Mutations in a minibinder against an ArsR family transcriptional regulator

The target was an ArsR family transcriptional regulator from Sphingomonadales.

Target sequence: MQGEQVWAVDALQALGHETRLTVFRMLVKAGPDGMMAGEIAQGCGVPPSTMSHHLANLERAGLATSERESRVIRYRADYAGMRSLLGFLMEDCCQGDPRLCADFSEITACKP

Starting binder sequence: GEEEEEDEEFIRNILLEIVDVMAEPFDENPDAKEEIKEAFGMDDDDLREFFRRAKEILRNGGSSRNFKALVELFRRLS

Predicted starting complex, target first:
């Protein structure tokens, strides 16, 4: 199994939890500014320690990245896991060869 | 059976929601939109079409080989 398929499964597992799905949605909407970990915990109504576990999970799955800013940690959406997940899904259209889907024009030209 | 069908619907609903979430910045947050475009290597029109096609596959996912593979892997790792 190629590395992209592994990322696809990891992303799916990470997003198969209501809180982590909500966090990912929040980070996507925040854009490149991201959100501080405390803001995320407050927005989800969960304790900081619980949120830290969820954010670590998302980071391992390629769905979030973090950066320390002085005394706080800021998280941003990472699209590597999502690209792998959606790319694997779309691979059927490209006859099971990921290289055929590397060019978006080829993906959009794929007919069922 | 019944457990496989529940897992399929769960996964389908998650993926459909995610595609919708990723498409939302196109009207609301241009910086987020540009971030996604760069990550996927696509311009506006191509990315909108990519998400549209992804949703089409998910709605017809019972016949998709790769969707069924994702469901099976999720079940084994759950």
């Amino acid at each position: 199994m190629q590395g992209e398929q592994v990322w696809a499964v990891d992303a799916l597992q990470a997003l198969g939890h209501e809180t982590r799905l909500t966090v990912f949605r929040m980070l996507v909407k925040a854009g490149p500014d991201g959100m501080m970990a405390g803001e995320i915990a407050q927005g989800c109504g969960v304790p900081p320690s619980t949120m830290s576990h969820h954010l670590a999970n998302l980071e391992r799955a390629g769905l979030a990245t973090s950066e320390r800013e002085s005394r706080v940690i800021r998280y941003r959406a990472d699209y590597a896991g999502m690209r792998s997940l959606l790319g694997f899904l779309m691979e059927d259209c490209c006859q099971g060869d990921p290289r055929l889907c590397a060019d978006f024009s080829e993906i959009t030209a794929c007919k069922p | 059976g019944e457990e496989e069908e529940e897992d399929e619907e769960f996964i389908r609903n998650i993926l459909l929601e995610i595609v919708d979430v990723m498409a939302e910045p196109f009207d609301e947050n241009p910086d987020a939109k540009e971030e996604i475009k760069e990550a996927f290597g696509m311009d506006d029109d191509d990315l909108r079409e990519f998400f549209r096609r992804a949703k089409e596959i998910l709605r017809n996912g019972g016949s998709s080989r790769n969707f069924k593979a994702l469901v099976e892997l999720f079940r084994r790792l759950s």

All structures and outcomes below were computed predictions, and none came from an assay.

Step 1. D46E and E49D exchanged acidic residues in binder helix 3, where D46 grazed target F104 and E49 had no stable contact. With these mutations in place, the binder was predicted to bind much as before. Neither new side chain held a contact, suggesting that their length mattered little. The starting design remained the running best.

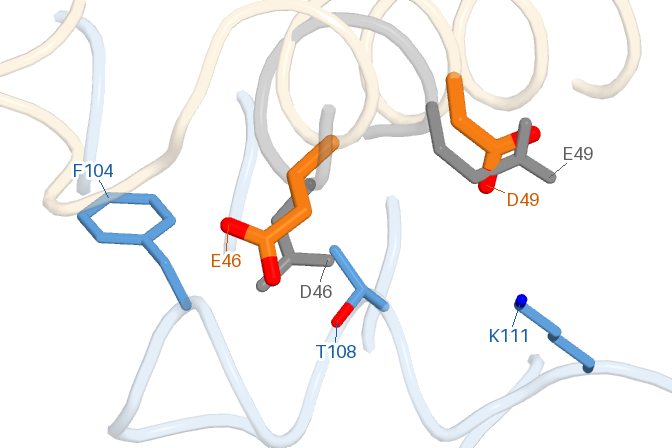
D46E and E49D with target F104, T108 and K111; old side chains are gray, new ones orange and target residues blue. Only one of the repeated predictions is pictured each time, with dashes for its possible hydrogen bonds; only those that persist from model to model count as bonds in the text.

Step 2. F50W enlarged a helix 3 residue that lay against target L86, M90, F104 and I107, while L70I altered a helix 4 contact with target L85 and F88. Predicted affinity was about level, and neither was kept. The pose shifted: W50 retained only target L86 and I107, and I70 met target Q5, A8, V9, F88 and L89. One set of largely nonpolar contacts appeared to have been traded for another.

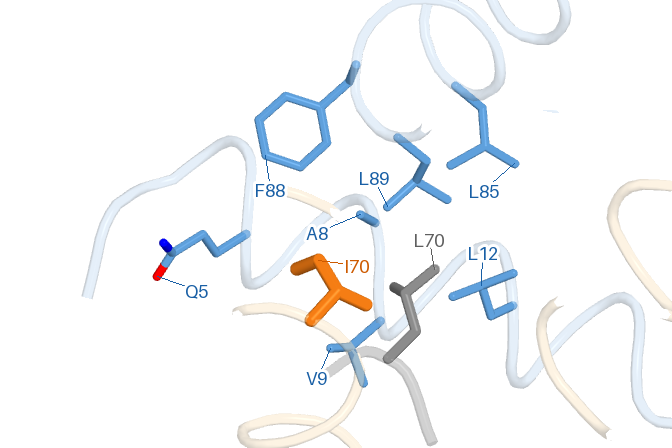
L70I with target Q5, A8, V9, L85, F88 and L89.

Step 3. P25A replaced a helix 1 proline that brushed target V28. N66R replaced a helix 4 asparagine that touched target F88 and D92 and hydrogen-bonded to target E91 and the F88 backbone. The model indicated improved binding, and this variant became the running best. A25 rested against target V28 and K29, while R66 lay against target F88 and formed a salt bridge with target E91. Alanine suits a helix better than proline, and arginine complements an acidic loop, so either could have contributed.

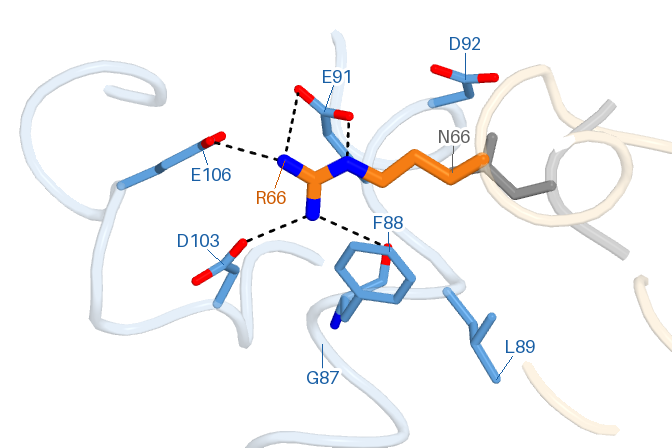
N66R with target F88, L89, E91 and D92.

Step 4. E35R reversed the charge of a helix 2 residue touching target P32 and Y79. R65Y replaced a helix 4 arginine that formed salt bridges with target E91 and D92. The pair made no clear difference to predicted binding and was not retained. R35 kept target Y79, and Y65 kept only a backbone hydrogen bond to target D92. The salt bridges at position 65 therefore seemed dispensable.

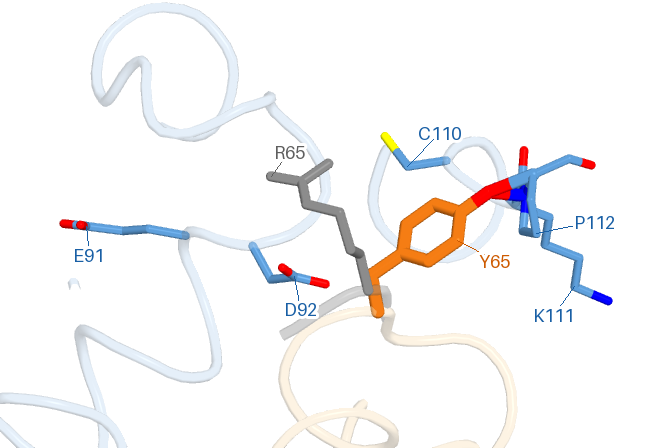
R65Y with target E91 and D92.

Step 5. E28D shortened a helix 1 residue that formed a salt bridge with target K29, and R53K changed a helix 3 residue then touching target L100. Modelled binding stayed about where it was, as did the running best. D28 lost the salt bridge, and K53 lay against target F104 instead. That ion pair probably contributed little, and lysine seemed an adequate substitute for another long, basic side chain.

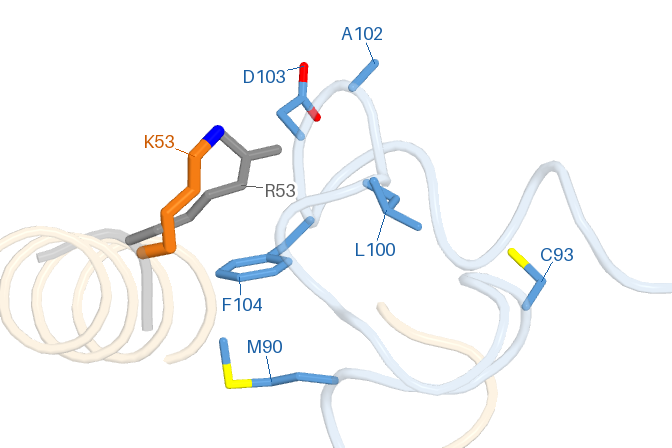
R53K with target M90, L100 and F104.

Step 6. M22L changed a helix 1 contact with target M82, and A54V enlarged a helix 3 contact with target M90. Once both were introduced, the binder was predicted to bind more tightly, and they were carried forward. L22 reached target Y79 as well as M82, and V54 reached target L86 as well as M90. The branched side chains plausibly fitted this hydrophobic surface more closely, although their effects were not separated.

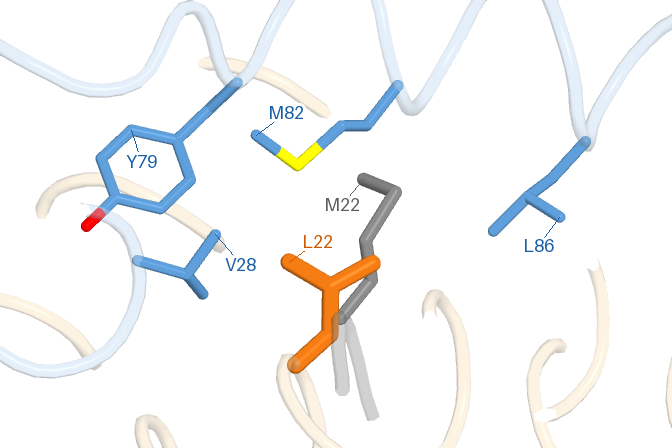
M22L with target V28, Y79, M82 and L86.

Step 7. F74Y and L77R added polarity to binder helix 4, where F74 touched target V9 and L12, and L77 touched target V9. The variant gave roughly equal predicted affinity and was set aside. Y74 kept target L12, and R77 still met target V9. The aromatic ring and the aliphatic stem of arginine probably preserved enough nonpolar contact.

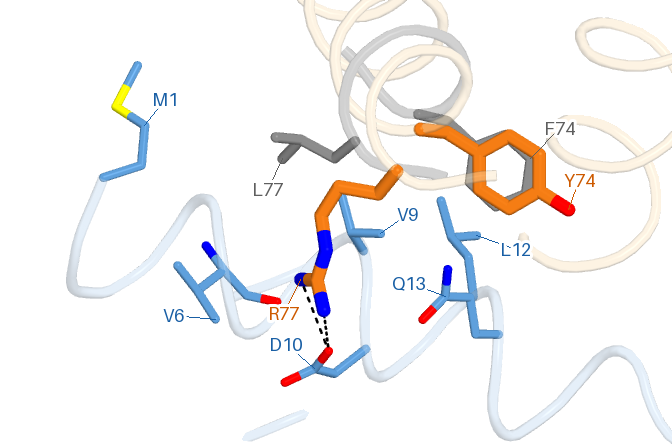
L77R and F74Y with target V9, L12 and Q13.

Step 8. A32S changed a helix 2 alanine lying in light contact with target V28, K29, G31, P32 and Y79. V54E put a charge on a residue touching target L86 and M90. The model indicated impaired binding, and the running best stood. S32 hydrogen-bonded to the target G31 backbone, but binder N29 lost its bond to the target A30 backbone, and E54 no longer reached target L86. A disturbed fit at the target loop, a carboxylate on a hydrophobic patch, or both could have been responsible.

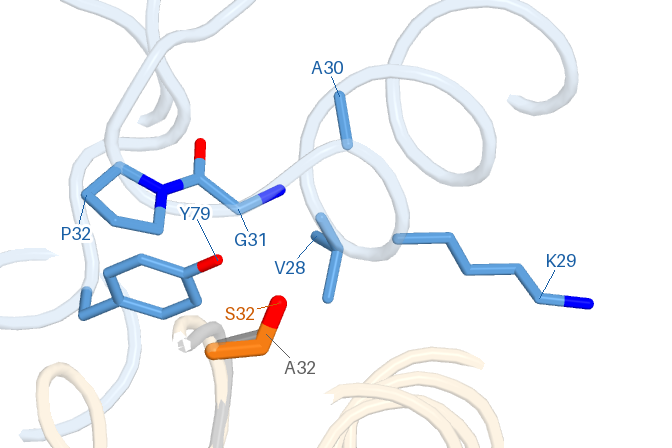
A32S with target V28, K29, G31, P32 and Y79.

Step 9. D46E in helix 3 was paired with S64N in the loop before helix 4; neither original residue held a stable target contact. These mutations had little effect on predicted binding and were not kept. E46 only skimmed target T108, and N64 skimmed target L89 and D92, consistent with both lying at the margin of the interface.

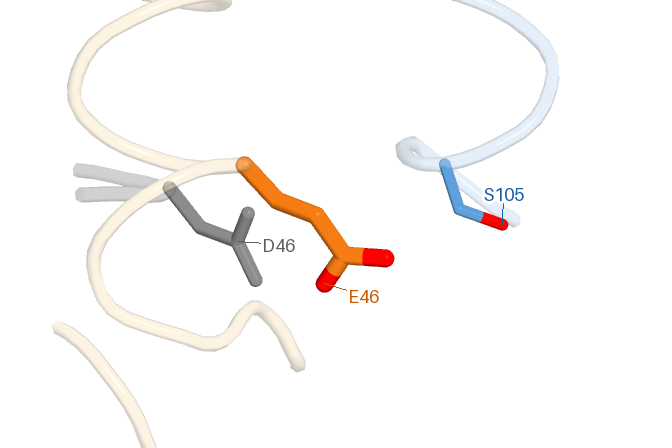
D46E with target S105.

Step 10. K68L and F74Y both fell in binder helix 4, where K68 had no lasting contact and F74 lay against target V9 and L12. Binding was expected to stay about the same, so the running best was unchanged. L68 found no partner, and Y74 kept both contacts. As in step 7, the hydroxyl was tolerated, while the added hydrophobic side chain apparently had nothing to bury itself against.

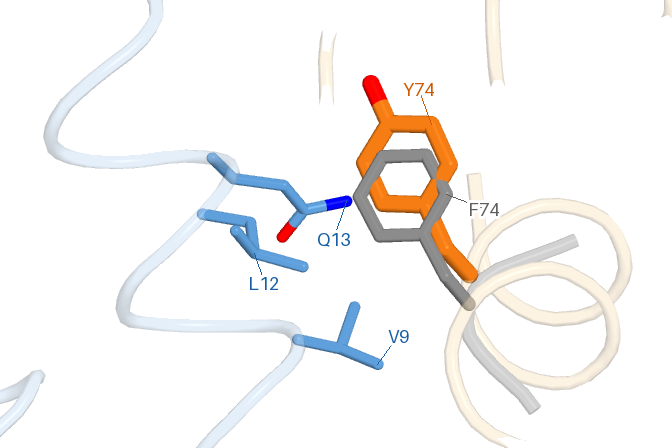
F74Y with target V9, L12 and Q13.

Step 11. E28D again shortened the partner of target K29, and A32G removed the methyl group near target V28, K29, G31, P32 and Y79. With this pair, the binder was predicted to bind far more loosely, and neither was adopted. D28 lost its salt bridge, G32 grazed only target G31 and P32, and binder N29 again lost its bond to the target A30 backbone. Because E28D had been tolerated in step 5, glycine was the likelier cause, perhaps through lost packing and a more flexible helix.

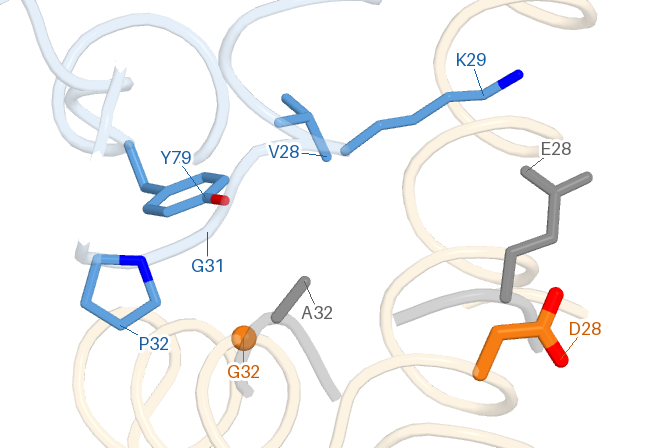
A32G and E28D with target V28, K29, G31, P32 and Y79.

Step 12. A39I and F40Q changed neighbors in binder helix 2. A39 touched target Y79, while F40 lay against target R83 and made a backbone hydrogen bond to it. Predicted affinity fell sharply, and the variant was dropped. The model could not place it reliably on the target, so no new contacts could be assigned. Crowding by isoleucine or loss of the aromatic ring were possible explanations, but the cause remained uncertain.

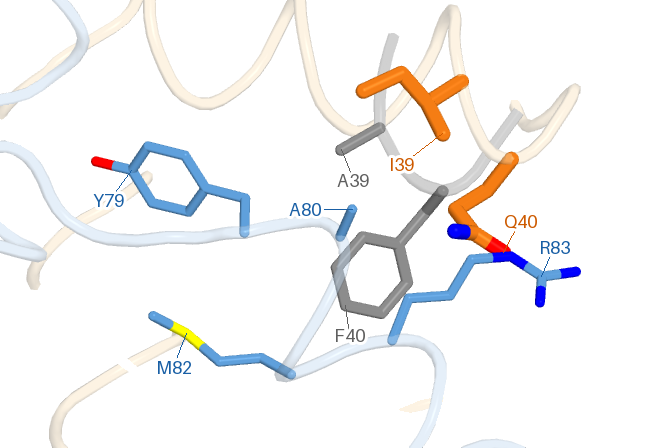
F40Q and A39I, laid onto the earlier design's pose, with target Y79, A80, M82 and R83.

Step 13. N29I replaced the loop residue that hydrogen-bonded to the backbone of target K29 and A30, and R53A truncated a residue now resting on target M90. The model indicated severely impaired binding, and the running best stood. In a shifted pose, I29 touched target V28 and Y79, A53 only grazed target I107, and binder I18 lost target F24 and M82. An isoleucine side chain cannot hydrogen-bond and alanine has little reach, so either mutation may have removed an anchor.

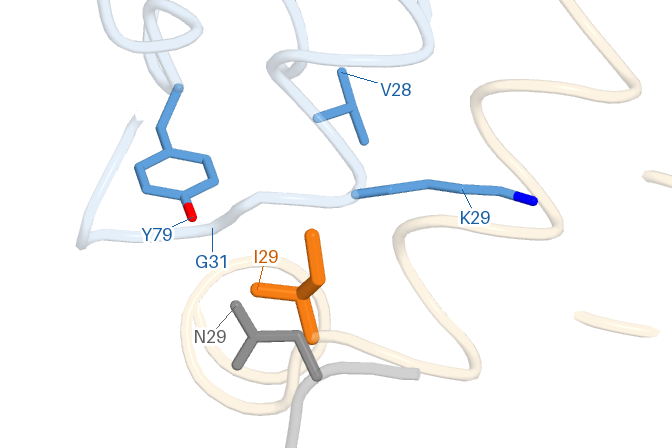
N29I, with the old binder laid onto the new pose, beside target V28, K29, G31 and Y79.

Step 14. I11E and E17Y altered binder helix 1. I11 lay against target L12, while E17 touched target L21 and formed a salt bridge with target R25. The pair greatly weakened predicted binding and was discarded. The pose moved, E11 held no contact, and Y17 kept target L21 but lost R25. Placing a charge opposite a leucine was a likely cost, though the lost polar contact could also have mattered.

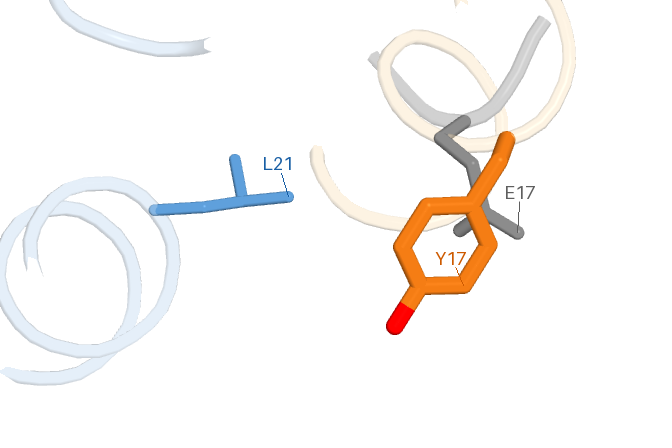
E17Y, with the old binder laid onto the new pose, beside target L21.

Step 15. L22M restored methionine at the contact with target Y79 and M82, and A32D introduced an acid close to target V28, K29, G31, P32 and Y79. Modelled binding became much worse, and the running best was retained. M22 kept both partners and D32 grazed target V28, G31 and P32, but the pose shifted and binder I14 and L15 lost target L12. Methionine had served at position 22 before, so a poor fit of the larger, charged aspartate was the likelier explanation.

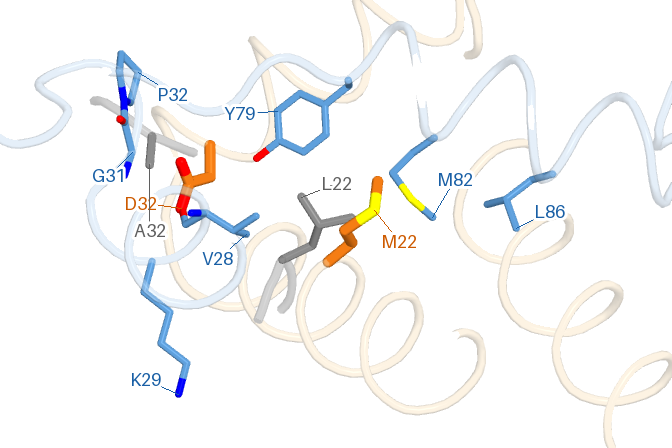
L22M and A32D with target V28, G31, P32, Y79 and M82.

Step 16. E17N neutralized the helix 1 residue contacting target L21 and R25, and S78R changed the binder's terminal residue, which brushed target Q13. With both in place, the binder was predicted to bind about as before, and they were not kept. N17 retained target L21 and hydrogen-bonded to target R25, while R78 remained only lightly engaged. A neutral polar group thus seemed able to replace the salt bridge.

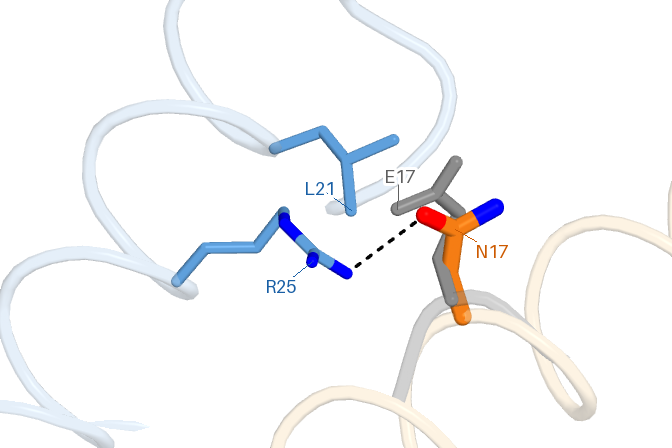
E17N with target L21 and R25.

The best design overall came from step 6 and carried M22L, P25A, A54V and N66R. It was predicted to bind better than the starting design, and its interface was modelled with confidence.

Final binder sequence: GEEEEEDEEFIRNILLEIVDVLAEAFDENPDAKEEIKEAFGMDDDDLREFFRRVKEILRNGGSSRRFKALVELFRRLS

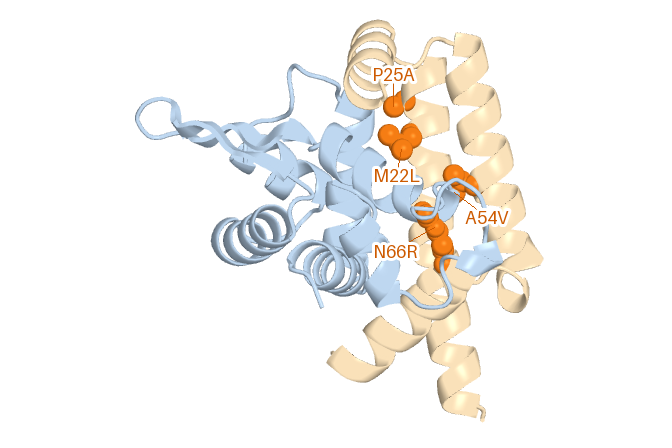
The final complex, with the target pale blue, the binder pale orange and side chains that differ from the start as orange spheres.

The predictions favored a broad hydrophobic interface. In binder helix 1, I11, I14, L15, I18, V19, V21 and L22 covered target L12, L15, F24, V28, Y79, M82, L85 and L86. Binder F50, V54, I57, L58 and F67 covered target L86, L89 and M90, and binder L70, L73, F74 and L77 met target V9 and L12. Branched nonpolar residues were favored at binder positions 22 and 54, whereas acids at 11 and 54 appeared only in variants with weaker predicted binding.

Near target V28 to P32, the predictions favored alanine at binder positions 25 and 32 and a hydrogen-bonding asparagine at 29. Every variant with serine, glycine or aspartate at 32 fared worse, although each carried a second mutation. They also supported keeping binder A39 and F40 against target Y79 and R83, a long side chain at 53, a polar partner for target R25 at 17, and arginine at 66 beside target F88, E91 and D92. Mutations at binder positions 46, 49, 64, 65, 68 and 78 offered no predicted gain, and a salt bridge appeared less important than preserving the nonpolar contacts and the close fit at the target loop.